Fitting an antibody to a bacterial dinitrogenase cofactor biosynthesis domain

This site mixes greasy side chains, charged groups and backbone atoms across helices, strands and loops. A binder has to cover the nonpolar parts without crowding the surface or leaving polar groups unpaired. The target is a bacterial dinitrogenase iron-molybdenum cofactor biosynthesis domain-containing protein, and the binder is an antibody Fv. All structures and effects here come from comparing computed models, and none is measured.

Target sequence: MKIAIPIAGGTLCQHFGHCEQFALLDVDEAGGRVGAMSLHIPPPHEPGVLPKWLAELGVGLVIAGGMGQRAQAIFSEHGVKVVVGAQGGTPQEIAKAYLGGKLTTGPNACDH

Starting binder: VH: EVQLVESGGGLVQPGGSLRLSCAASGFTFSKYIMVWVRQAPGKGLEWVAFIAAGGSKTYYADTMKGRFTISRDNSKNTLYLQMNSLRAEDTAVYYCTRDPWWDPKNNVWGQGTLVTVSS VL: DIQMTQSPSSLSASVGDRVTITCSASSSVMYVYWYQQKPGKSPKPWIYRASNLQSGVPSRFSGSGSGTDFTLTISSLQPEDFATYYCQHDSFHKWTFGQGTKVEIK

The predicted pose of the binder on its target:
């Protein structure tokens, strides 16, 4: 199972659609472990492209600072779950905090 | 108001088949992951199946593998559970619900439909 | 897979008592949900993401915990709180319920 985290400059990108790369992290939820990380440059941004692309890479969960409801619904089309309101950090720190049940979240940064 | 209404339960003999329906209203059905949960008489809640909002991804509890098929028709706002090769241990009330993940404040369960498998 | 173990399986208490129900996960989890179910009725969403009350849930209910240990507390038990309570974890696409805790009023 993979967690995807949008990043810019090595840390969480606050806007899902404006990231430089996605960090994809292999995770073992039952063991509480963060495994290998790979960095992926997203395809050109077109409607629905990112959620489909991440789903095809085996992503089960996206953790983001902000994501609009339309994008969340497109993730639901592919059976991918979303956590919004993550406040910062490296992808490894965020994934580890999530698996440890300690990830703090604020308001959805992209909500209008 | 958000509503889920299950139907299609009834008495069926072992080895038989039954198709359950869950009619959705009051929300955009096609945006939500849907789930079936069952409860045998006097027992706890047991997850049965998961379907992505677009219908392309499905997952099943191991005990239902190969016998049950979850599906949906987004044009009719309806969720289905096809149950084949029914056994006495499948006797339960079957509930449909929305996955609460991205909209947990507005979660709702249907009233349930009883399936009785008995000779 | 992650297992959810509730304790106790049943309890009896008097009106006005403080009641605590525990739910333990086999490894750390981020989100735990609680449901109330009365006899002959469907489960009702009660507490989401460990500590947030669903709309219409009385303020005498609270949820707490993180990591592996989670609790549902009723500060002053009322006759209408007679029910079975379930905890649940959602592991991406798999749902796991606790065994349930039946609360009976003496």

H: and L: mark the binder's heavy and light chains, each numbered sequentially. Residues without a prefix belong to the target. Each mutant is built on the running best and compared with it.

1. Q: Does H:W101I, in CDR-H3, weaken the predicted interaction? A: Yes, greatly. H:Trp101 lies against Leu61, Lys81, Val82 and Val83 and hydrogen-bonds to the Val82 backbone. With isoleucine, the binder cannot be placed reliably. The broad ring and its NH donor probably both matter, and isoleucine offers neither.

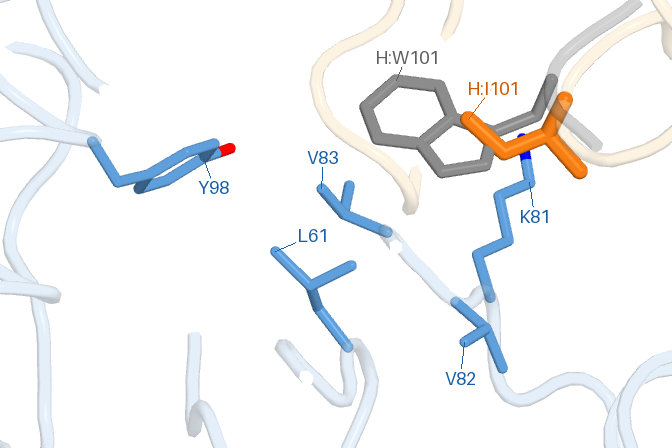
H:W101I beside Leu61, Lys81, Val82 and Val83, with the old side chain gray, the new one orange and target residues blue. Here and below, any dashes link polar atoms that lie close in one sampled model; the text follows the consensus of the predictions, so the two can differ.

2. Q: Is the CDR-L1 mutant L:S28G predicted to bind more strongly or more weakly? A: Much more strongly. The serine rests on Gly100, while glycine only grazes Leu99, Gly100 and Gly101. Meanwhile, L:Gly67 gains a backbone hydrogen bond with Gly101. Removing the side chain may let the two backbones approach. This mutant becomes the running best.

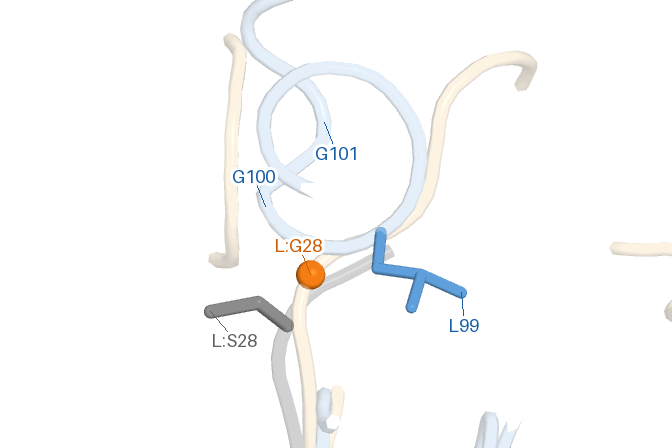
L:S28G beside Leu99, Gly100 and Gly101.

3. Q: If L:F92V goes into CDR-L3, is the modelled complex more or less stable? A: Far less stable. L:Phe92 nestles among Met1, Ile3, Val27, Glu29, Gly60 and Leu61, and its backbone hydrogen-bonds to Lys81. The mutant docks differently, with valine against Gly31 and Gly32. Valine is probably too short to fill the largely nonpolar patch.

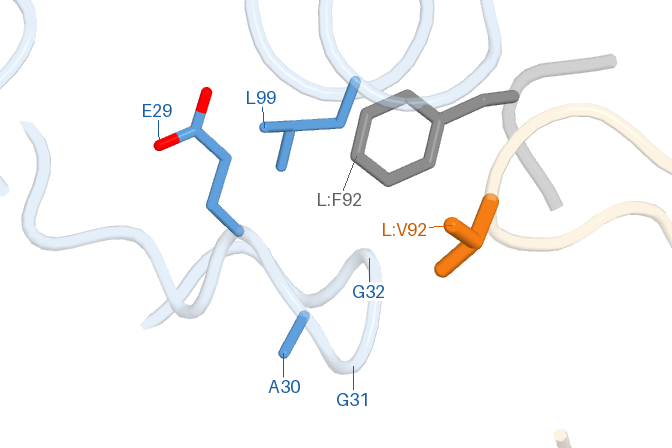
L:F92V near Glu29, Ala30, Gly31 and Gly32, with the old binder overlaid on the new pose.

4. Q: Would H:A53L, in CDR-H2, be a gain or a loss for predicted binding? A: A large loss. Leucine touches Ser76 and Glu77 but lacks alanine's backbone hydrogen bond with Ser76. The backbone bond from H:Gly54 to Glu77 also goes, as do the contacts of H:Lys31 with Ala73 and H:Phe50 with Gly79. The extra bulk seems to push the loop off this helix.

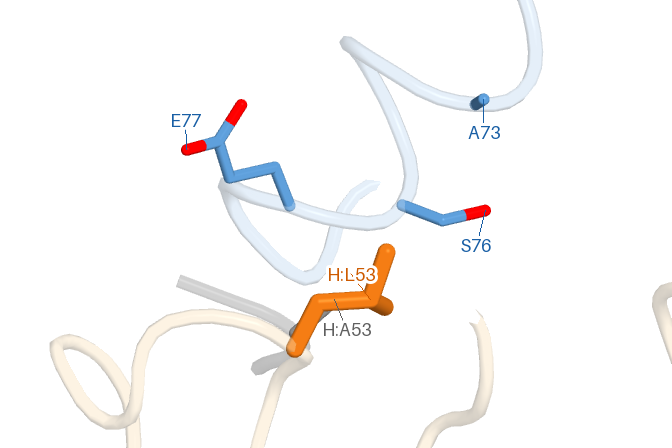
H:A53L beside Ala73, Ser76 and Glu77.

5. Q: Do H:W101Y and L:F92W together weaken the modelled interaction? A: Yes. H:Tyr101 keeps Lys81 but leaves Leu61, Val82 and Val83, hydrogen-bonding to the Val80 backbone instead. L:Trp92 retains much of the old patch but loses Ile3 and Gly60, and H:Trp102 loses its bond to Ser76. Ring shape appears to matter, though neither change can be blamed alone.

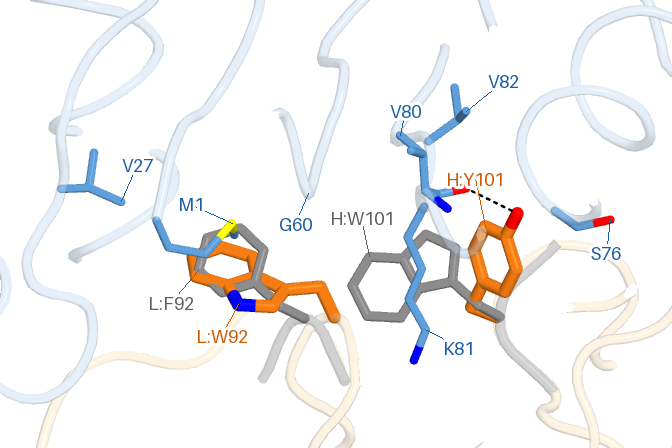
L:F92W and H:W101Y with Met1, Val27, Val80, Lys81 and Val82.

6. Q: Is L:G28R expected to be a stronger or weaker binder than the running best? A: Much weaker. Glycine skims the stretch from Leu99 to Gly101, whereas arginine finds no lasting partner and the binder shifts position. A long, charged side chain probably cannot fit where the chains come so close.

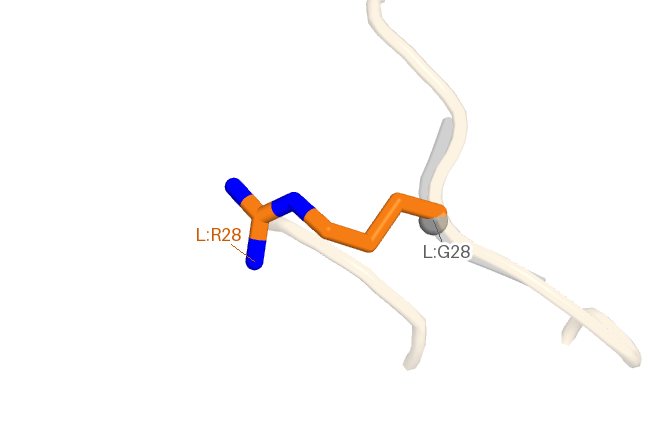
L:G28R, with the old binder overlaid on the new pose and no target residue close enough to draw.

7. Q: With H:F50N in CDR-H2 and L:F92L, is the predicted complex more or less stable? A: Less stable. H:Asn50 gives up the ring's contact with Gly79, and H:Ile33 loses Ser76 and Gly79. L:Leu92 keeps Met1, Glu29 and Leu61 but not Ile3, Val27 or Gly60, and its backbone bond moves from Lys81 to Glu29. New contacts elsewhere apparently fail to replace the two rings.

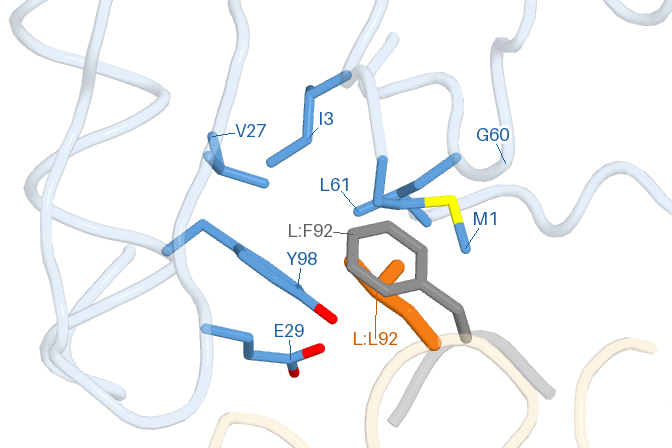
L:F92L among Met1, Ile3, Val27, Glu29 and Leu61.

8. Q: Would H:S56D in CDR-H2, with L:V29I in CDR-L1, be a computed gain or loss for binding? A: A large loss. H:Ser56 brushes Glu77, and L:Val29 brushes Leu99 to Gly101. Neither replacement keeps a contact, and the binder docks differently. Aspartate may repel Glu77, or isoleucine may crowd its loop, but such faint contacts do not settle the cause.

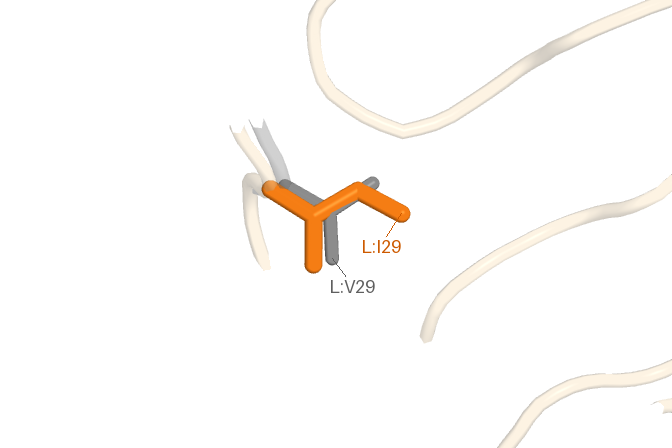
L:V29I, with the old binder overlaid on the new pose and no target residue close enough to draw.

9. Q: Does H:W102D, in CDR-H3, weaken the predicted interaction? A: Yes, severely. H:Trp102 covers Ala73 and hydrogen-bonds to Ser76, while the mutant yields no trustworthy docked structure. A short, charged side chain is probably a poor cover for this helix face.

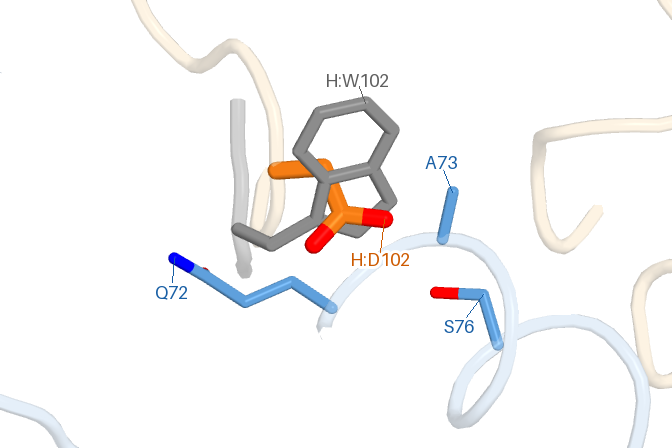
H:W102D near Gln72, Ala73 and Ser76, with the mutant overlaid on the earlier pose.

10. Q: Is the mutant with H:K57R in CDR-H2 and L:D90E in CDR-L3 a stronger or weaker binder in the model? A: Stronger. Lysine hydrogen-bonds to the Ala55 backbone, while arginine bonds to that of Val59. L:Glu90 preserves the salt bridge with Lys81, and L:Met30 gains contact with Gly101. Both changes keep the charge and add reach, which may ease the fit. The credit cannot be divided, and both join the running best.

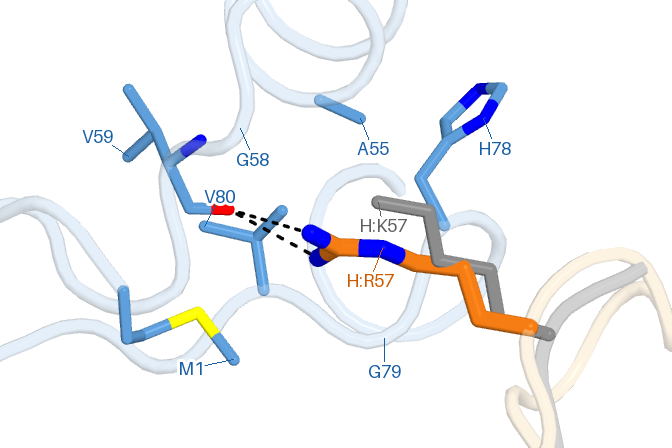
H:K57R near Ala55, Val59 and Gly79.

11. Q: If L:G28S goes in with L:W95L in CDR-L3, is the modelled complex more or less stable? A: Far less stable. The serine returns to Gly100, and neither residue at L:95 holds a target contact. Despite some new contacts, H:Lys31 loses Ala73 and H:Trp102 loses its bond to Ser76. The loss fits the earlier preference for L:Gly28, although L:Trp95 may also support the loops from within.

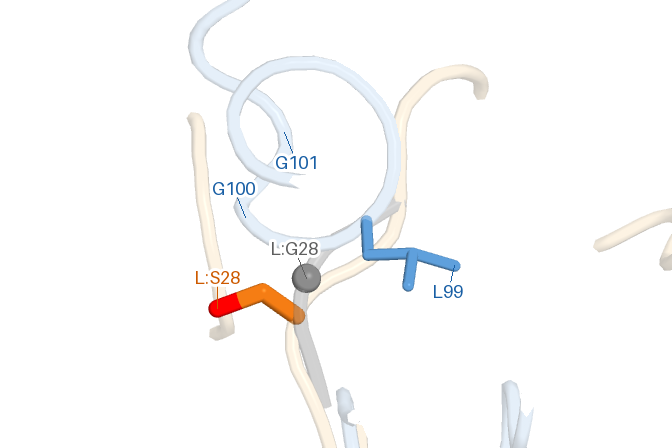
L:G28S beside Leu99, Gly100 and Gly101.

12. Q: Would H:A53G with H:W102L be a gain or a loss for predicted binding? A: A gain. H:Gly53 keeps the backbone bond with Ser76 and adds one with Glu77. H:Leu102 gives up the Ser76 bond but covers Gln72 as well as Ala73. H:Lys31 now bonds to Ser76 through backbone, and H:Arg57 meets Gly79, while a few other contacts fade. Smaller, uncharged residues may together let the heavy chain settle against the helix. Both changes are carried forward.

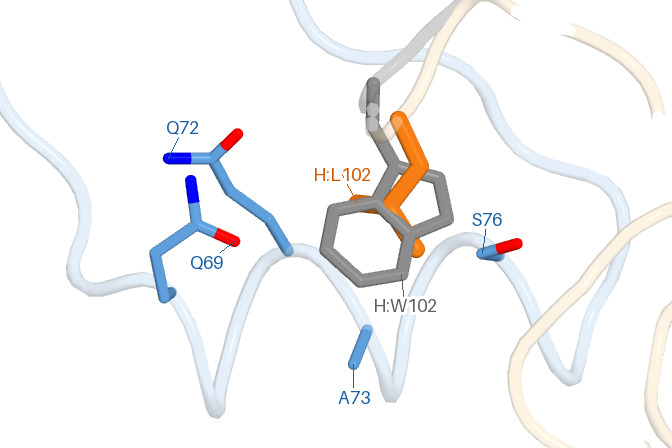
H:W102L beside Gln69, Gln72, Ala73 and Ser76.

13. Q: Do the reversions H:R57K and L:G28S weaken the computed interaction? A: Yes. In the running best, H:Arg57 hydrogen-bonds to the backbones of Ala55, Val59 and Gly79, whereas lysine keeps only Ala55. Arginine's branched tip seems better at bridging carbonyls. However, L:Ser28 is back against Gly100 and could account for the loss too.

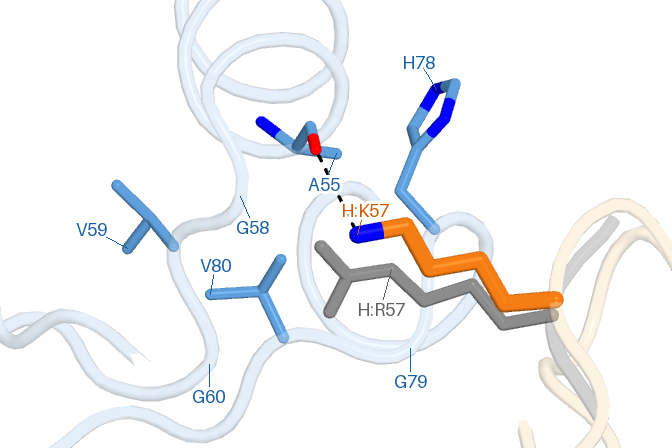
H:R57K near Ala55, Val59 and Gly79.

14. Q: Is the mutant with H:F50S and, in CDR-L1, L:M30D predicted to be a stronger or weaker binder? A: Much weaker. H:Ser50 loses Gly79, as does H:Ile33, and H:Gly53 loses its bond with Glu77. L:Met30 spans Tyr98, Gly101 and Leu103, while aspartate reaches only Tyr98. Its new hydrogen bond there probably cannot repay the nonpolar contact lost across both changes.

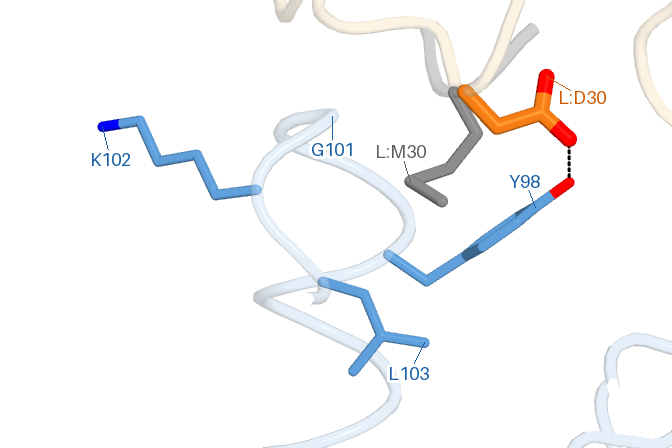
L:M30D beside Tyr98, Gly101 and Leu103.

15. Q: If H:S30K goes into CDR-H1, is the modelled complex more or less stable? A: About equally stable. Serine and lysine both just skim Glu77, and no salt bridge forms despite the opposite charges. L:Phe92 regains Gly60 with no evident benefit. The running best stands.

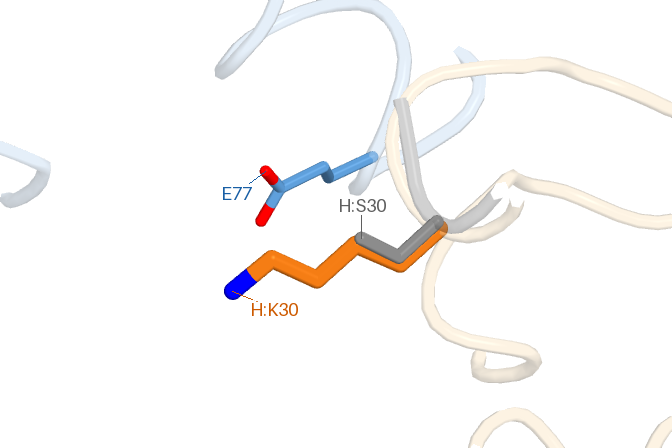
H:S30K near Glu77.

The best design overall is mutant 12, which carries H:A53G, H:K57R, H:W102L, L:S28G and L:D90E. It is predicted to bind far better than the start, with a confidently modelled interface.

Final binder: VH: EVQLVESGGGLVQPGGSLRLSCAASGFTFSKYIMVWVRQAPGKGLEWVAFIAGGGSRTYYADTMKGRFTISRDNSKNTLYLQMNSLRAEDTAVYYCTRDPWLDPKNNVWGQGTLVTVSS VL: DIQMTQSPSSLSASVGDRVTITCSASSGVMYVYWYQQKPGKSPKPWIYRASNLQSGVPSRFSGSGSGTDFTLTISSLQPEDFATYYCQHESFHKWTFGQGTKVEIK

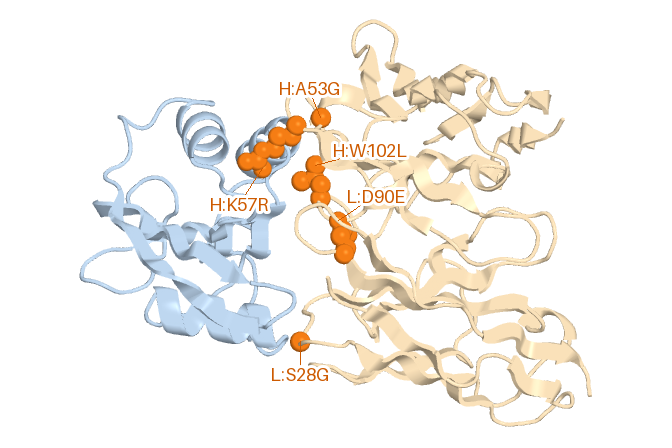
The whole final complex, with the target pale blue, the binder pale orange and side chains that differ from the start as orange spheres.

The predictions favor aromatic anchors: H:Trp101 over Leu61 and Lys81, bonded to the Val82 backbone, and L:Phe92 among Met1, Ile3, Val27 and Leu61. They also favor glycine at L:28, where the light chain closely approaches the target.

Evidence from paired changes is less certain. It supports glycine at H:53 beside Ser76 and Glu77, arginine at H:57 for backbone carbonyls, and nonpolar cover from H:Phe50, H:Leu102 and L:Met30. The charge of Lys81 is met by H:Asp99 and L:Glu90, though neither acid's value is tested alone.

The models argue against shrinking either anchor, adding bulk at L:28 or H:53, and placing short polar or charged side chains where nonpolar ones cover the target.